# Fitting a nanobody to a Flavobacterium PAS domain

How does a binder grip a surface that mixes charged, polar and oily groups? This site, on a PAS domain-containing protein from Flavobacterium, combines a helix bearing acidic and hydrophobic side chains, neighboring strands, and a loop where leucine sits near lysine. Covering such a surface displaces water, so polar groups need new partners and nonpolar ones need a close fit.

The target: MDEFSGYFSDSDDSMESDDHTSLIKEEYFSKLIEFIPAAIYTCDSKGIITYYNRAATTFWSTKPEIGKDFYYKGLKTYTTDGILLPMNETPMAKVLKHARVFTDDLIIENTQGMRFCITSRPKPIFNTLGKLIGALNLCIDVSKYYKKDSN

The starting nanobody: QVQLQESGGGSVQAGGSLKLSCAASGRTISTFDMGWFRQAPGQDREFVATIDDGGSTKYADSVKGRFTISRDNAKNTGYLQMNSLKPEDTAVYYCAAAGGLSPGGIGPEEYWGQGTQVTVSS

Here is the predicted structure of the unmutated complex.
Amino acid sequence: MDEFSGYFSDSDDSMESDDHTSLIKEEYFSKLIEFIPAAIYTCDSKGIITYYNRAATTFWSTKPEIGKDFYYKGLKTYTTDGILLPMNETPMAKVLKHARVFTDDLIIENTQGMRFCITSRPKPIFNTLGKLIGALNLCIDVSKYYKKDSN
Amino acid sequence: QVQLQESGGGSVQAGGSLKLSCAASGRTISTFDMGWFRQAPGQDREFVATIDDGGSTKYADSVKGRFTISRDNAKNTGYLQMNSLKPEDTAVYYCAAAGGLSPGGIGPEEYWGQGTQVTVSS
């Protein structure tokens, strides 16, 4: 056992001071998330968007304003049966209320009338002190599975 | 940027008391959660206590009833009052401050102090 592991006693980098390694890591993660071919966005505990990647922009007809717009701006949401889903009953709303994972398939419709059948997999985000501070949503277009392509 | 500086550590006999302070500088942290963690030699860092921006608190089971976390937002400072100290409480105590999600970024803001030693003799 390395008994002087105080230099490496935990994984946070505070013991080694703030060097350029932390800045490089942040830049790499930002670029990776931006170009992943899956729609990802985050919001705070009130549902106000804090980040979205390039793939997520296909869902909104106008790009939402970070720090001001709610994740549901310009969208109508339906169950896969076509029933209008109130905002407080979406998977994201449930995650923000209950601080645990909820997943569902949804139909979203933008202000241009375009519809997408998506799997929504929002997850709670906690800070290091255990408080719910928002959620991350991974959205996957599953429209062809509901159309069955042949029908 | 935020810097956190702990103070108030030291040596005390079992059954004694210490009060730790965590002074923040760089900017106001009244909207941040504050908390304390500790690490004894050869062990993982463990959670001790947290207080959110509204004053709601949580404690590790090992310290409930003996430790009290508080904050003074006017002084930009958090506190940990430690009573009925036991030798098992011997550790380096770290202060943390954590905010919400950064606009345009992926993760939360978080800051850590460098730690203060608490030693409890039997």
């Amino acid at each position: 056992m390395d008994e002087f592991s105080g230099y490496f006693s935990d994984s946070d980098d505070s013991m080694e001071s703030d060097d350029h390694t932390s800045l490089i890591k942040e830049e790499y993660f930002s670029k990776l998330i931006e170009f992943i071919p899956a729609a990802i966005y985050t919001c705070d505990s009130k549902g106000i968007i804090t980040y979205y990647n390039r793939a997520a922009t296909t869902f909104w007809s106008t790009k939402p304003e970070i720090g001001k717009d709610f994740y549901y701006k310009g969208l109508k949401t339906y169950t896969t049966d076509g029933i209008l889903l109130p905002m407080n009953e979406t998977p994201m709303a449930k995650v923000l209320k209950h601080a645990r994972v909820f997943t569902d398939d949804l139909i979203i419709e933008n202000t241009q009338g375009m519809r997408f059948c998506i799997t929504s997999r929002p997850k709670p985000i906690f800070n290091t002190l255990g408080k719910l501070i928002g959620a991350l949503n991974l959205c996957i277009d599953v429209s062809k599975y509901y159309k069955k392509d042949s029908n | 940027q935020v810097q956190l500086q702990e103070s108030g550590g030291g040596s005390v006999q079992a059954g004694g008391s210490l009060k730790l302070s965590c002074a923040a500088s760089g900017r106001t942290i009244s909207t941040f959660d504050m908390g304390w963690f500790r690490q004894a030699p050869g062990q993982d860092r463990e959670f001790v206590a947290t207080i959110d921006d509204g004053g709601s608190t949580k404690y590790a089971d090992s310290v409930k009833g003996r430790f009290t976390i508080s904050r003074d937002n006017a002084k930009n400072t958090g506190y940990l009052q430690m009573n009925s100290l036991k030798p098992e409480d011997t550790a380096v105590y770290y202060c943390a401050a954590a905010g919400g999600l950064s606009p345009g970024g992926i993760g939360p803001e978080e800051y850590w102090g460098q730690g203060t030693q608490v030693t409890v003799s039997s």

Numbering runs sequentially along each chain, with no antibody scheme. All structures and effects on binding here are computed, reflecting a model's judgment of the interface rather than any measurement. Each step mutates the baseline, the best design so far.

## CDR3 against the helix and strands

Suppose the nanobody acquires P to Y at position 103 and G to F at position 107, both in CDR3. Its P103 only grazes target T50 and I66, and its G107 has no lasting contact. Which way does binding move?

Upward, the prediction says, and this becomes the baseline. Y103 lies against target T50, I66 and G67, and F107 meets target F29, though binder P108 leaves target N127. The rings plausibly bury more surface, but neither can be credited alone.

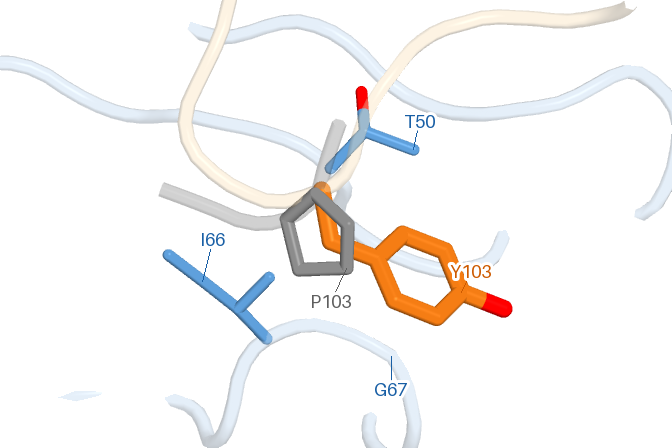
P to Y at position 103 near target T50, I66 and G67, with the old side chain gray, the new one orange and target residues blue. These views use one predicted model apiece and draw its polar contacts as dashes; a bond that most other predictions lack is treated as absent in the text.

Binder G104 forms a backbone-to-backbone hydrogen bond with target T50. Is G to I at position 104 expected to enhance affinity or reduce it?

Neither is expected, so the baseline stays. The pose shifts: I104 rests on target L23, E26 and E27, binder S102 hydrogen-bonds to E26, and binder Y103 trades its former partners for L23 and E27. New helix contacts seem to offset those given up.

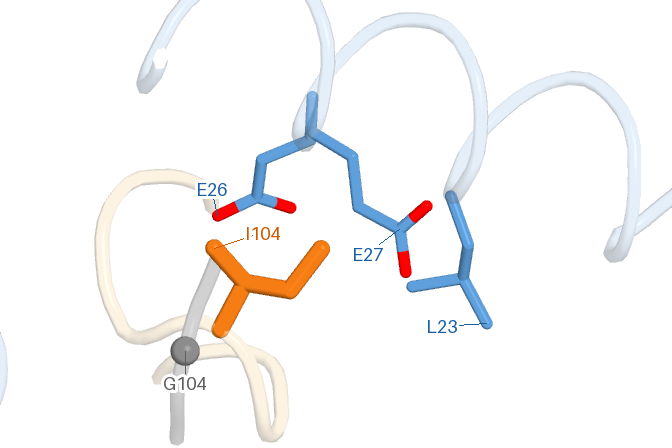
G to I at position 104 near target L23, E26 and E27, with the old binder laid onto the new pose.

## CDR1 and CDR2 at the target's loop

In CDR1, D33 hydrogen-bonds to target N127 and forms a salt bridge with target K131. What does D to N at position 33 do to affinity?

It lowers predicted affinity and is dropped. N33 merely rests against target L129 and K131. CDR3 gains hydrogen bonds to target N127 and T128, but these apparently cannot replace a carboxylate paired with lysine.

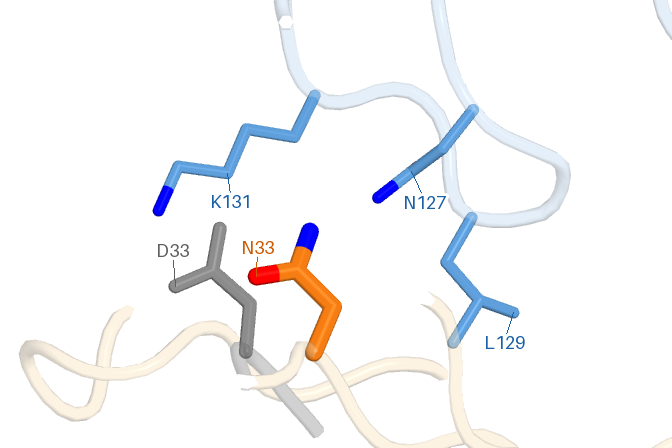
D to N at position 33 beside target N127, L129 and K131.

The binder has its own T50, in CDR2, which brushes target L129. With T to N at position 50, where would binding go?

Probably nowhere: the prediction is flat and the baseline stands. N50 contacts target L129 and hydrogen-bonds to its backbone. That bond may only repay the cost of taking the amide out of water.

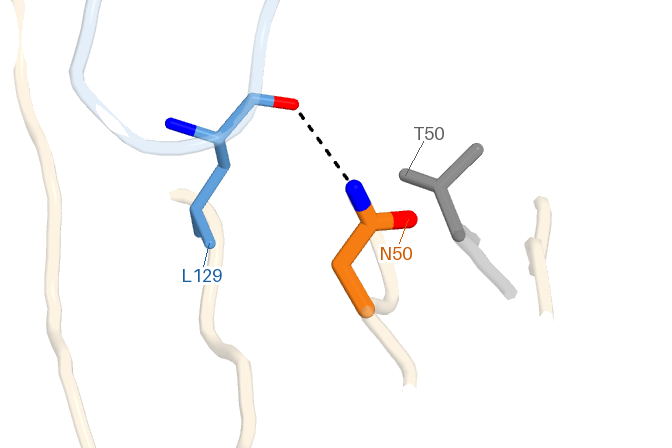
T to N at binder position 50 beside target L129.

## The middle of CDR3

Binder S102 skims target T50, binder G105 skims target T42, T50 and Y51, and binder F107 leans on target F29. Do S to L at position 102, G to F at position 105 and F to V at position 107 together enhance or reduce affinity?

They are expected to reduce it sharply, and are discarded. The model cannot place this binder with confidence, so its contacts are unreliable. Crowding near the strands is one possibility, but no single mutation can be blamed.

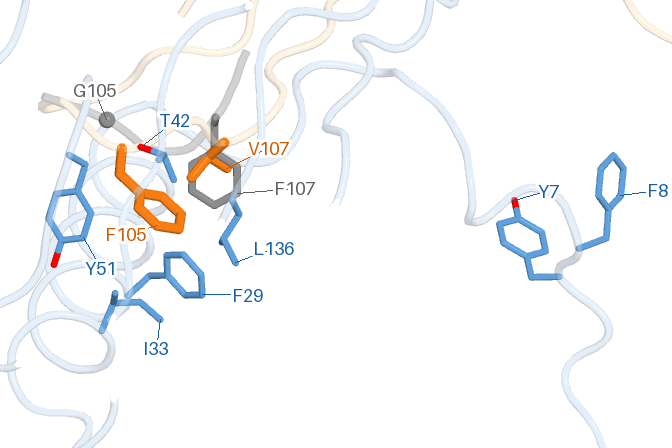
G to F at position 105 and F to V at position 107, with target residues including F29, T42 and Y51.

What do G to A at position 104 and I to Y at position 106 do to affinity, given that G104 bonds to the backbone of target T50 and I106 sits on target F29 and Y51?

They lower it greatly in the prediction, leaving the baseline in place. A104 holds no steady contact, while Y106 keeps the isoleucine's partners. The backbone bond may have been lost without compensation, or tyrosine may fit poorly.

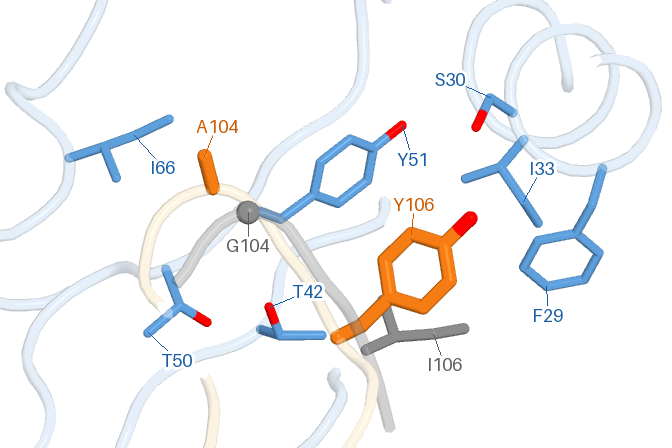
I to Y at position 106 and G to A at position 104, with target residues including F29, T50 and Y51.

Binder L101 nestles against target T50, I125 and I133. Imagine L to G at position 101 along with G to L at position 104, the glycine bonded to target T50. Which direction does binding take?

Steeply downward, most likely, so neither is kept. G101 hardly reaches target I133, and in a shifted pose L104 meets target F29 and Y51 and makes a backbone bond to T42. Stripping a hydrophobic anchor is a plausible cause, though untested alone.

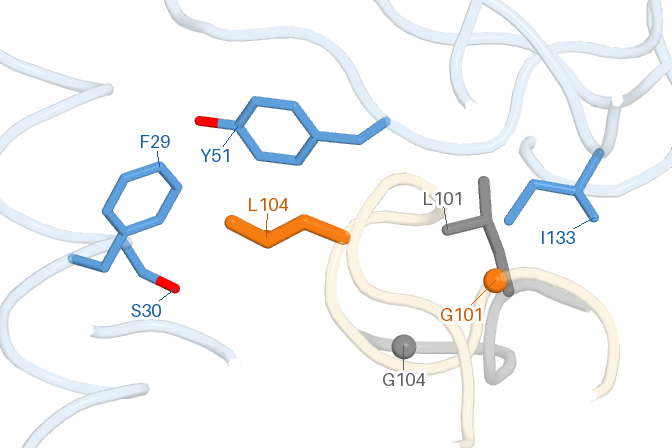
G to L at position 104 and L to G at position 101 near target F29, S30, Y51 and I133, with the old binder laid onto the new pose.

Binder G105 lightly touches the strands, I106 contacts target F29 and Y51, and F107 contacts target F29. Are G to Y at position 105, I to V at position 106 and F to T at position 107 enhancing or reducing?

The set is expected to be reducing and is left behind. Y105 makes only glancing contacts, V106 keeps the same partners, and T107 hydrogen-bonds to target E26. Smaller side chains around target F29 may bury less oily surface.

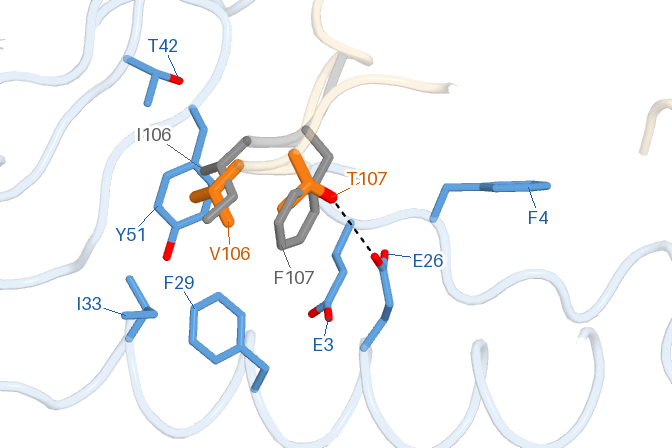
I to V at position 106 and F to T at position 107, with target residues including E26, F29 and Y51.

## CDR2 and CDR3 across the site

In CDR2 of the baseline, D53 only grazes target K131 and K58 has no stable partner, while G104 in CDR3 still bonds to target T50. What do D to N at position 53, K to R at position 58 and G to I at position 104 do to affinity?

They raise predicted affinity, and all three enter the baseline. N53 hydrogen-bonds to target K131, and R58 to the backbone of target L129. The pose shifts, putting I104 on target E26 and E27, binder S102 on E26 and binder Y103 on L23. Since I104 alone was neutral, the CDR2 mutations probably contribute, perhaps by steadying this pose.

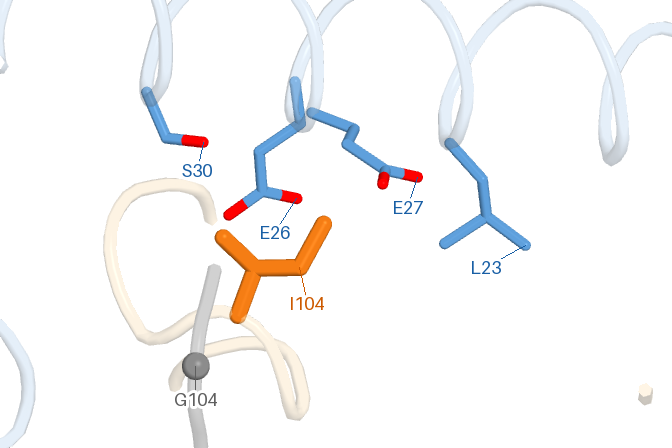
G to I at position 104 near target L23, E26, E27 and S30, with the old binder laid onto the new pose.

Binder N53 now bonds to target K131, and binder F107 covers target E26 and F29, with a backbone bond to E26. Where does binding head with N to V at position 53 and F to M at position 107?

Far downward, by the model's estimate, so the baseline holds. V53 scarcely meets target K131, and M107 retains only packing against target E26. Losing either the hydrogen bonds or the aromatic contact could be responsible.

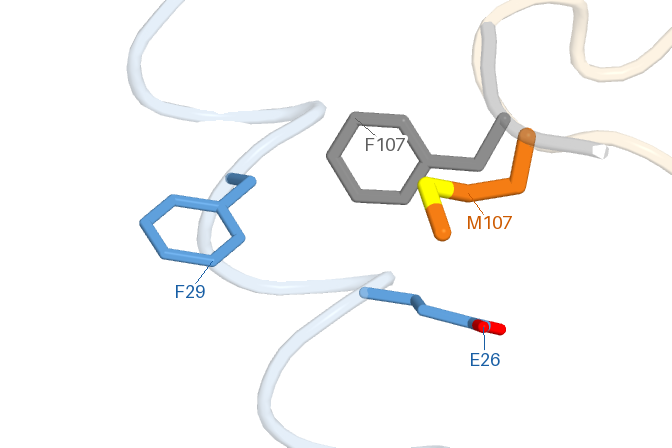
F to M at position 107 beside target E26 and F29.

## CDR3 between helix and strands

In this pose, the backbone of binder G105 hydrogen-bonds to target T42 and T50. Is G to S at position 105 enhancing or reducing?

It is expected to be strongly reducing and is not kept. S105 loses both bonds and just brushes target E26. The pose shifts, returning binder Y103 to target T50, I66 and G67, while binder S102 and I104 leave E26. The loop probably needs glycine's small size or backbone freedom here.

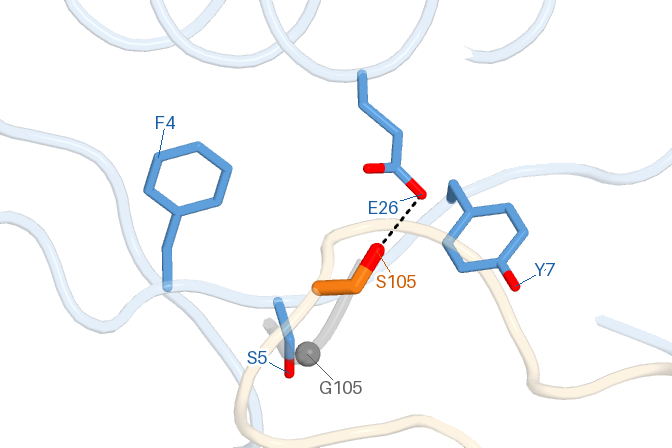
G to S at position 105 with target F4, S5, Y7 and E26, the old binder laid onto the new pose.

Binder S102 hydrogen-bonds to the acidic target E26. What does S to R at position 102 do to affinity?

Predicted affinity falls steeply, and serine stays. R102 does form a salt bridge with E26, but the pose moves, binder I104 leaves the helix, and binder I106 loses its backbone bond to E26. The long side chain seems to gain one interaction at the expense of several.

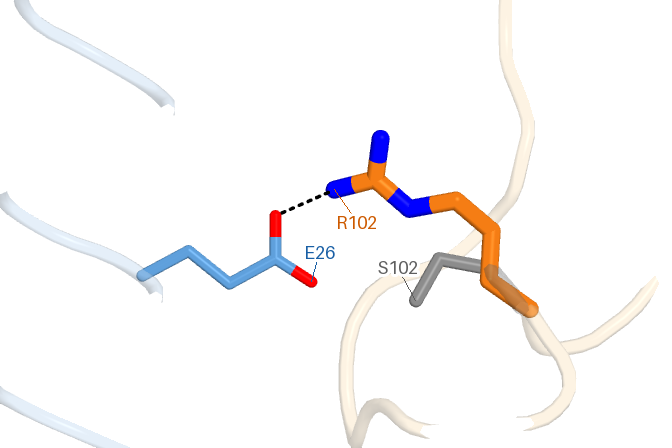
S to R at position 102 beside target E26.

Suppose the baseline takes L to I at position 101, where leucine contacts target T50, I125 and I133. Which way would binding move?

Sharply downward, most likely, so leucine remains. I101 keeps target I125 and I133 but misses T50. Binder G99 also loses a backbone bond to target N127, and two helix contacts disappear. Branching closer to the backbone may disturb the loop even with hydrophobicity preserved.

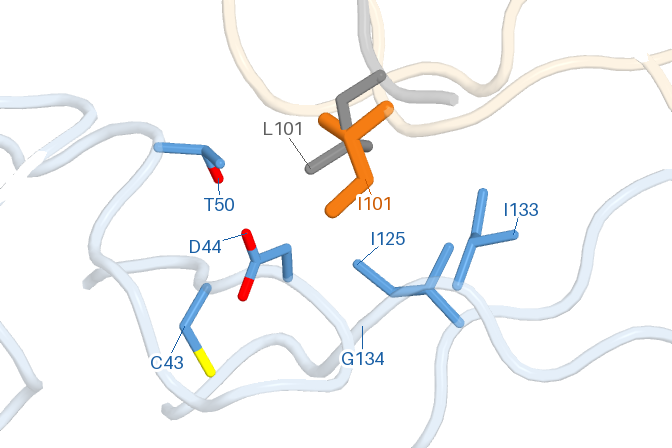
L to I at position 101, with target residues including T50, I125 and I133.

## The target's loop and the helix side

Binder D33 engages target N127, L129 and K131, binder T50 rests on target L129, and binder F107 covers target E26 and F29. Would D to P at position 33, T to D at position 50 and F to L at position 107 enhance or reduce affinity?

A large reduction is expected, and the set is discarded. No reliable pose emerges. Removing the salt bridge is a reasonable suspect, given the earlier result at position 33, but the other mutations may matter too.

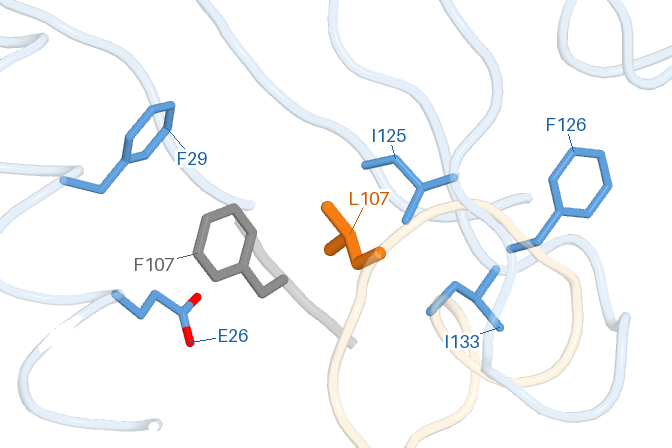
F to L at position 107 with target residues including E26 and F29, the variant laid onto the earlier design's pose.

Binder R58 hydrogen-bonds to the backbone of target L129. What does R to Y at position 58 do to affinity?

It leaves predicted affinity about unchanged, so arginine is retained. Y58 finds no consistent partner, which suggests that the arginine's bond contributes little on its own.

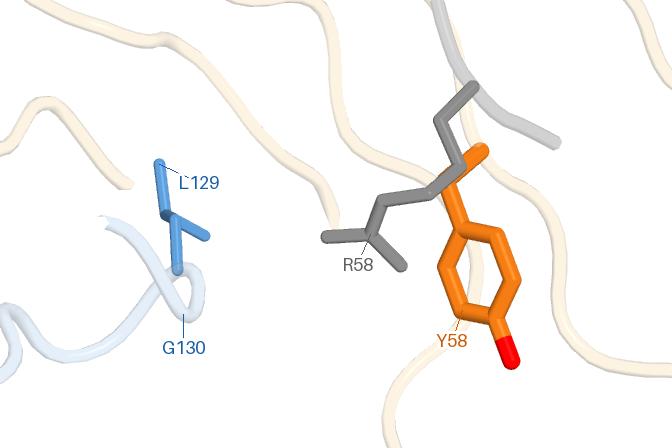
R to Y at position 58 near target L129 and G130.

Binder Y103 lies against target L23. If Y to P at position 103 restores the starting residue, which way does binding go?

Upward, according to the model, and this becomes the baseline. P103 has no steady target contact, and binder N53 loses its bond to target K131, so contacts do not explain the gain. Proline may stiffen the loop in a shape that suits the shifted pose.

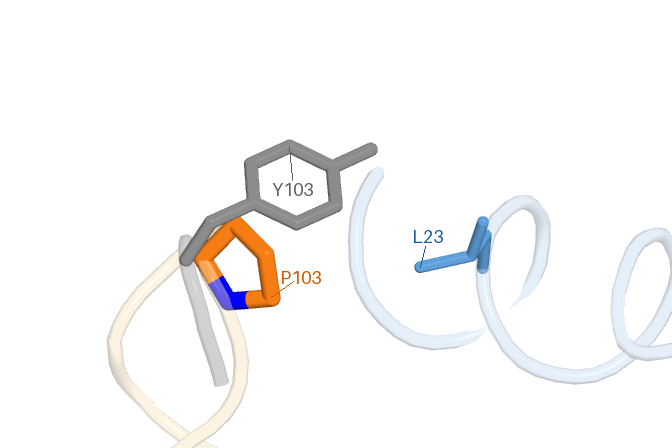
Y to P at position 103 near target L23.

Binder N53 now barely reaches target K131, I104 rests on target E26 and E27, and F107 covers target E26 and F29. Are N to D at position 53, I to L at position 104 and F to G at position 107 enhancing or reducing?

Together they are expected to be reducing, and are not adopted. D53 forms a salt bridge with target K131, and L104 keeps the same partners. G107 preserves a backbone bond to target E26 but loses the packing, while binder P108 leaves target I125 and I133. Lost nonpolar contact probably outweighs the charge pair.

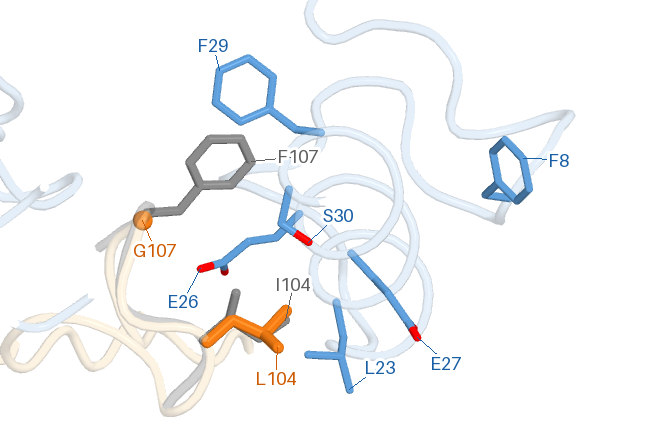
I to L at position 104 and F to G at position 107, with target residues including E26, E27 and F29.

Binder G105 bonds to target T42 and T50, and binder P108 sits against target I125, N127 and I133. What do G to S at position 105 and P to T at position 108 do to affinity?

They lower it greatly in the prediction, and the baseline stands. S105 only skims target S30 and Y51, T108 keeps just target I133, and binder S102 and I104 again lose target E26. Serine at 105 was damaging alone before, so threonine's share is unclear.

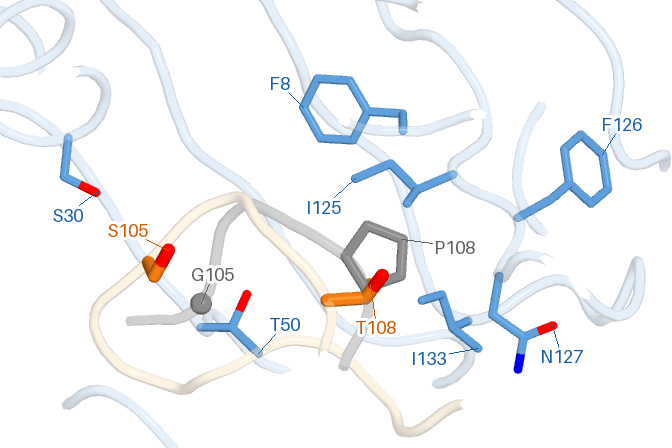
P to T at position 108 and G to S at position 105, with target residues including S30, T50, I125, N127 and I133.

## The whole interface

The best design overall is: QVQLQESGGGSVQAGGSLKLSCAASGRTISTFDMGWFRQAPGQDREFVATIDNGGSTRYADSVKGRFTISRDNAKNTGYLQMNSLKPEDTAVYYCAAAGGLSPIGIFPEEYWGQGTQVTVSS

It carries D to N at position 53, K to R at position 58, G to I at position 104 and G to F at position 107. It is predicted to bind far better than the start, with a confidently modelled interface.

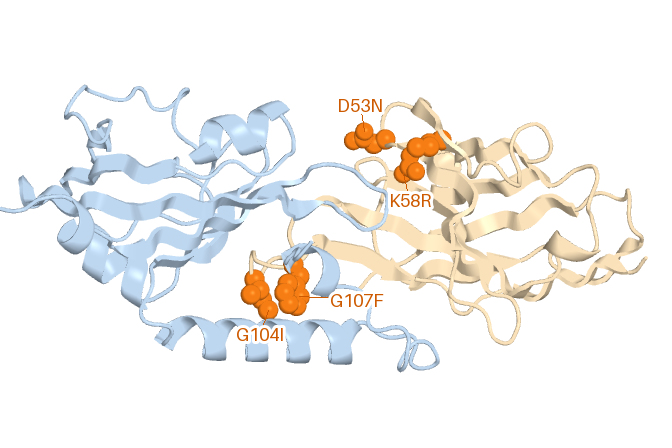
The final complex, with the target pale blue, the binder pale orange and side chains that differ from the start as orange spheres.

What does this target want? At its loop, the predictions favor an acidic binder residue at 33, paired with target K131 and N127, while binder F37, T50 and A98 surround target L129. Binder positions 50 and 58 tolerate the single substitutions tried.

On the strands, they favor leucine at binder position 101 against target T50, I125 and I133, and glycine at 105, whose backbone bonds to target T42 and T50. Along the helix, they favor a small hydrogen-bonding serine at 102 for target E26, with proline at 103. Hydrophobic binder I104, I106, F107 and P108 complete the surface, although their individual contributions are less certain, and every set that replaced F107 fared worse.

The predictions argue against neutralizing binder D33, adding a side chain at 105, moving the branch point at 101, or reaching for target E26 with a long arginine at 102. A new hydrogen bond or salt bridge seems worth little here if it unsettles the fit of CDR3.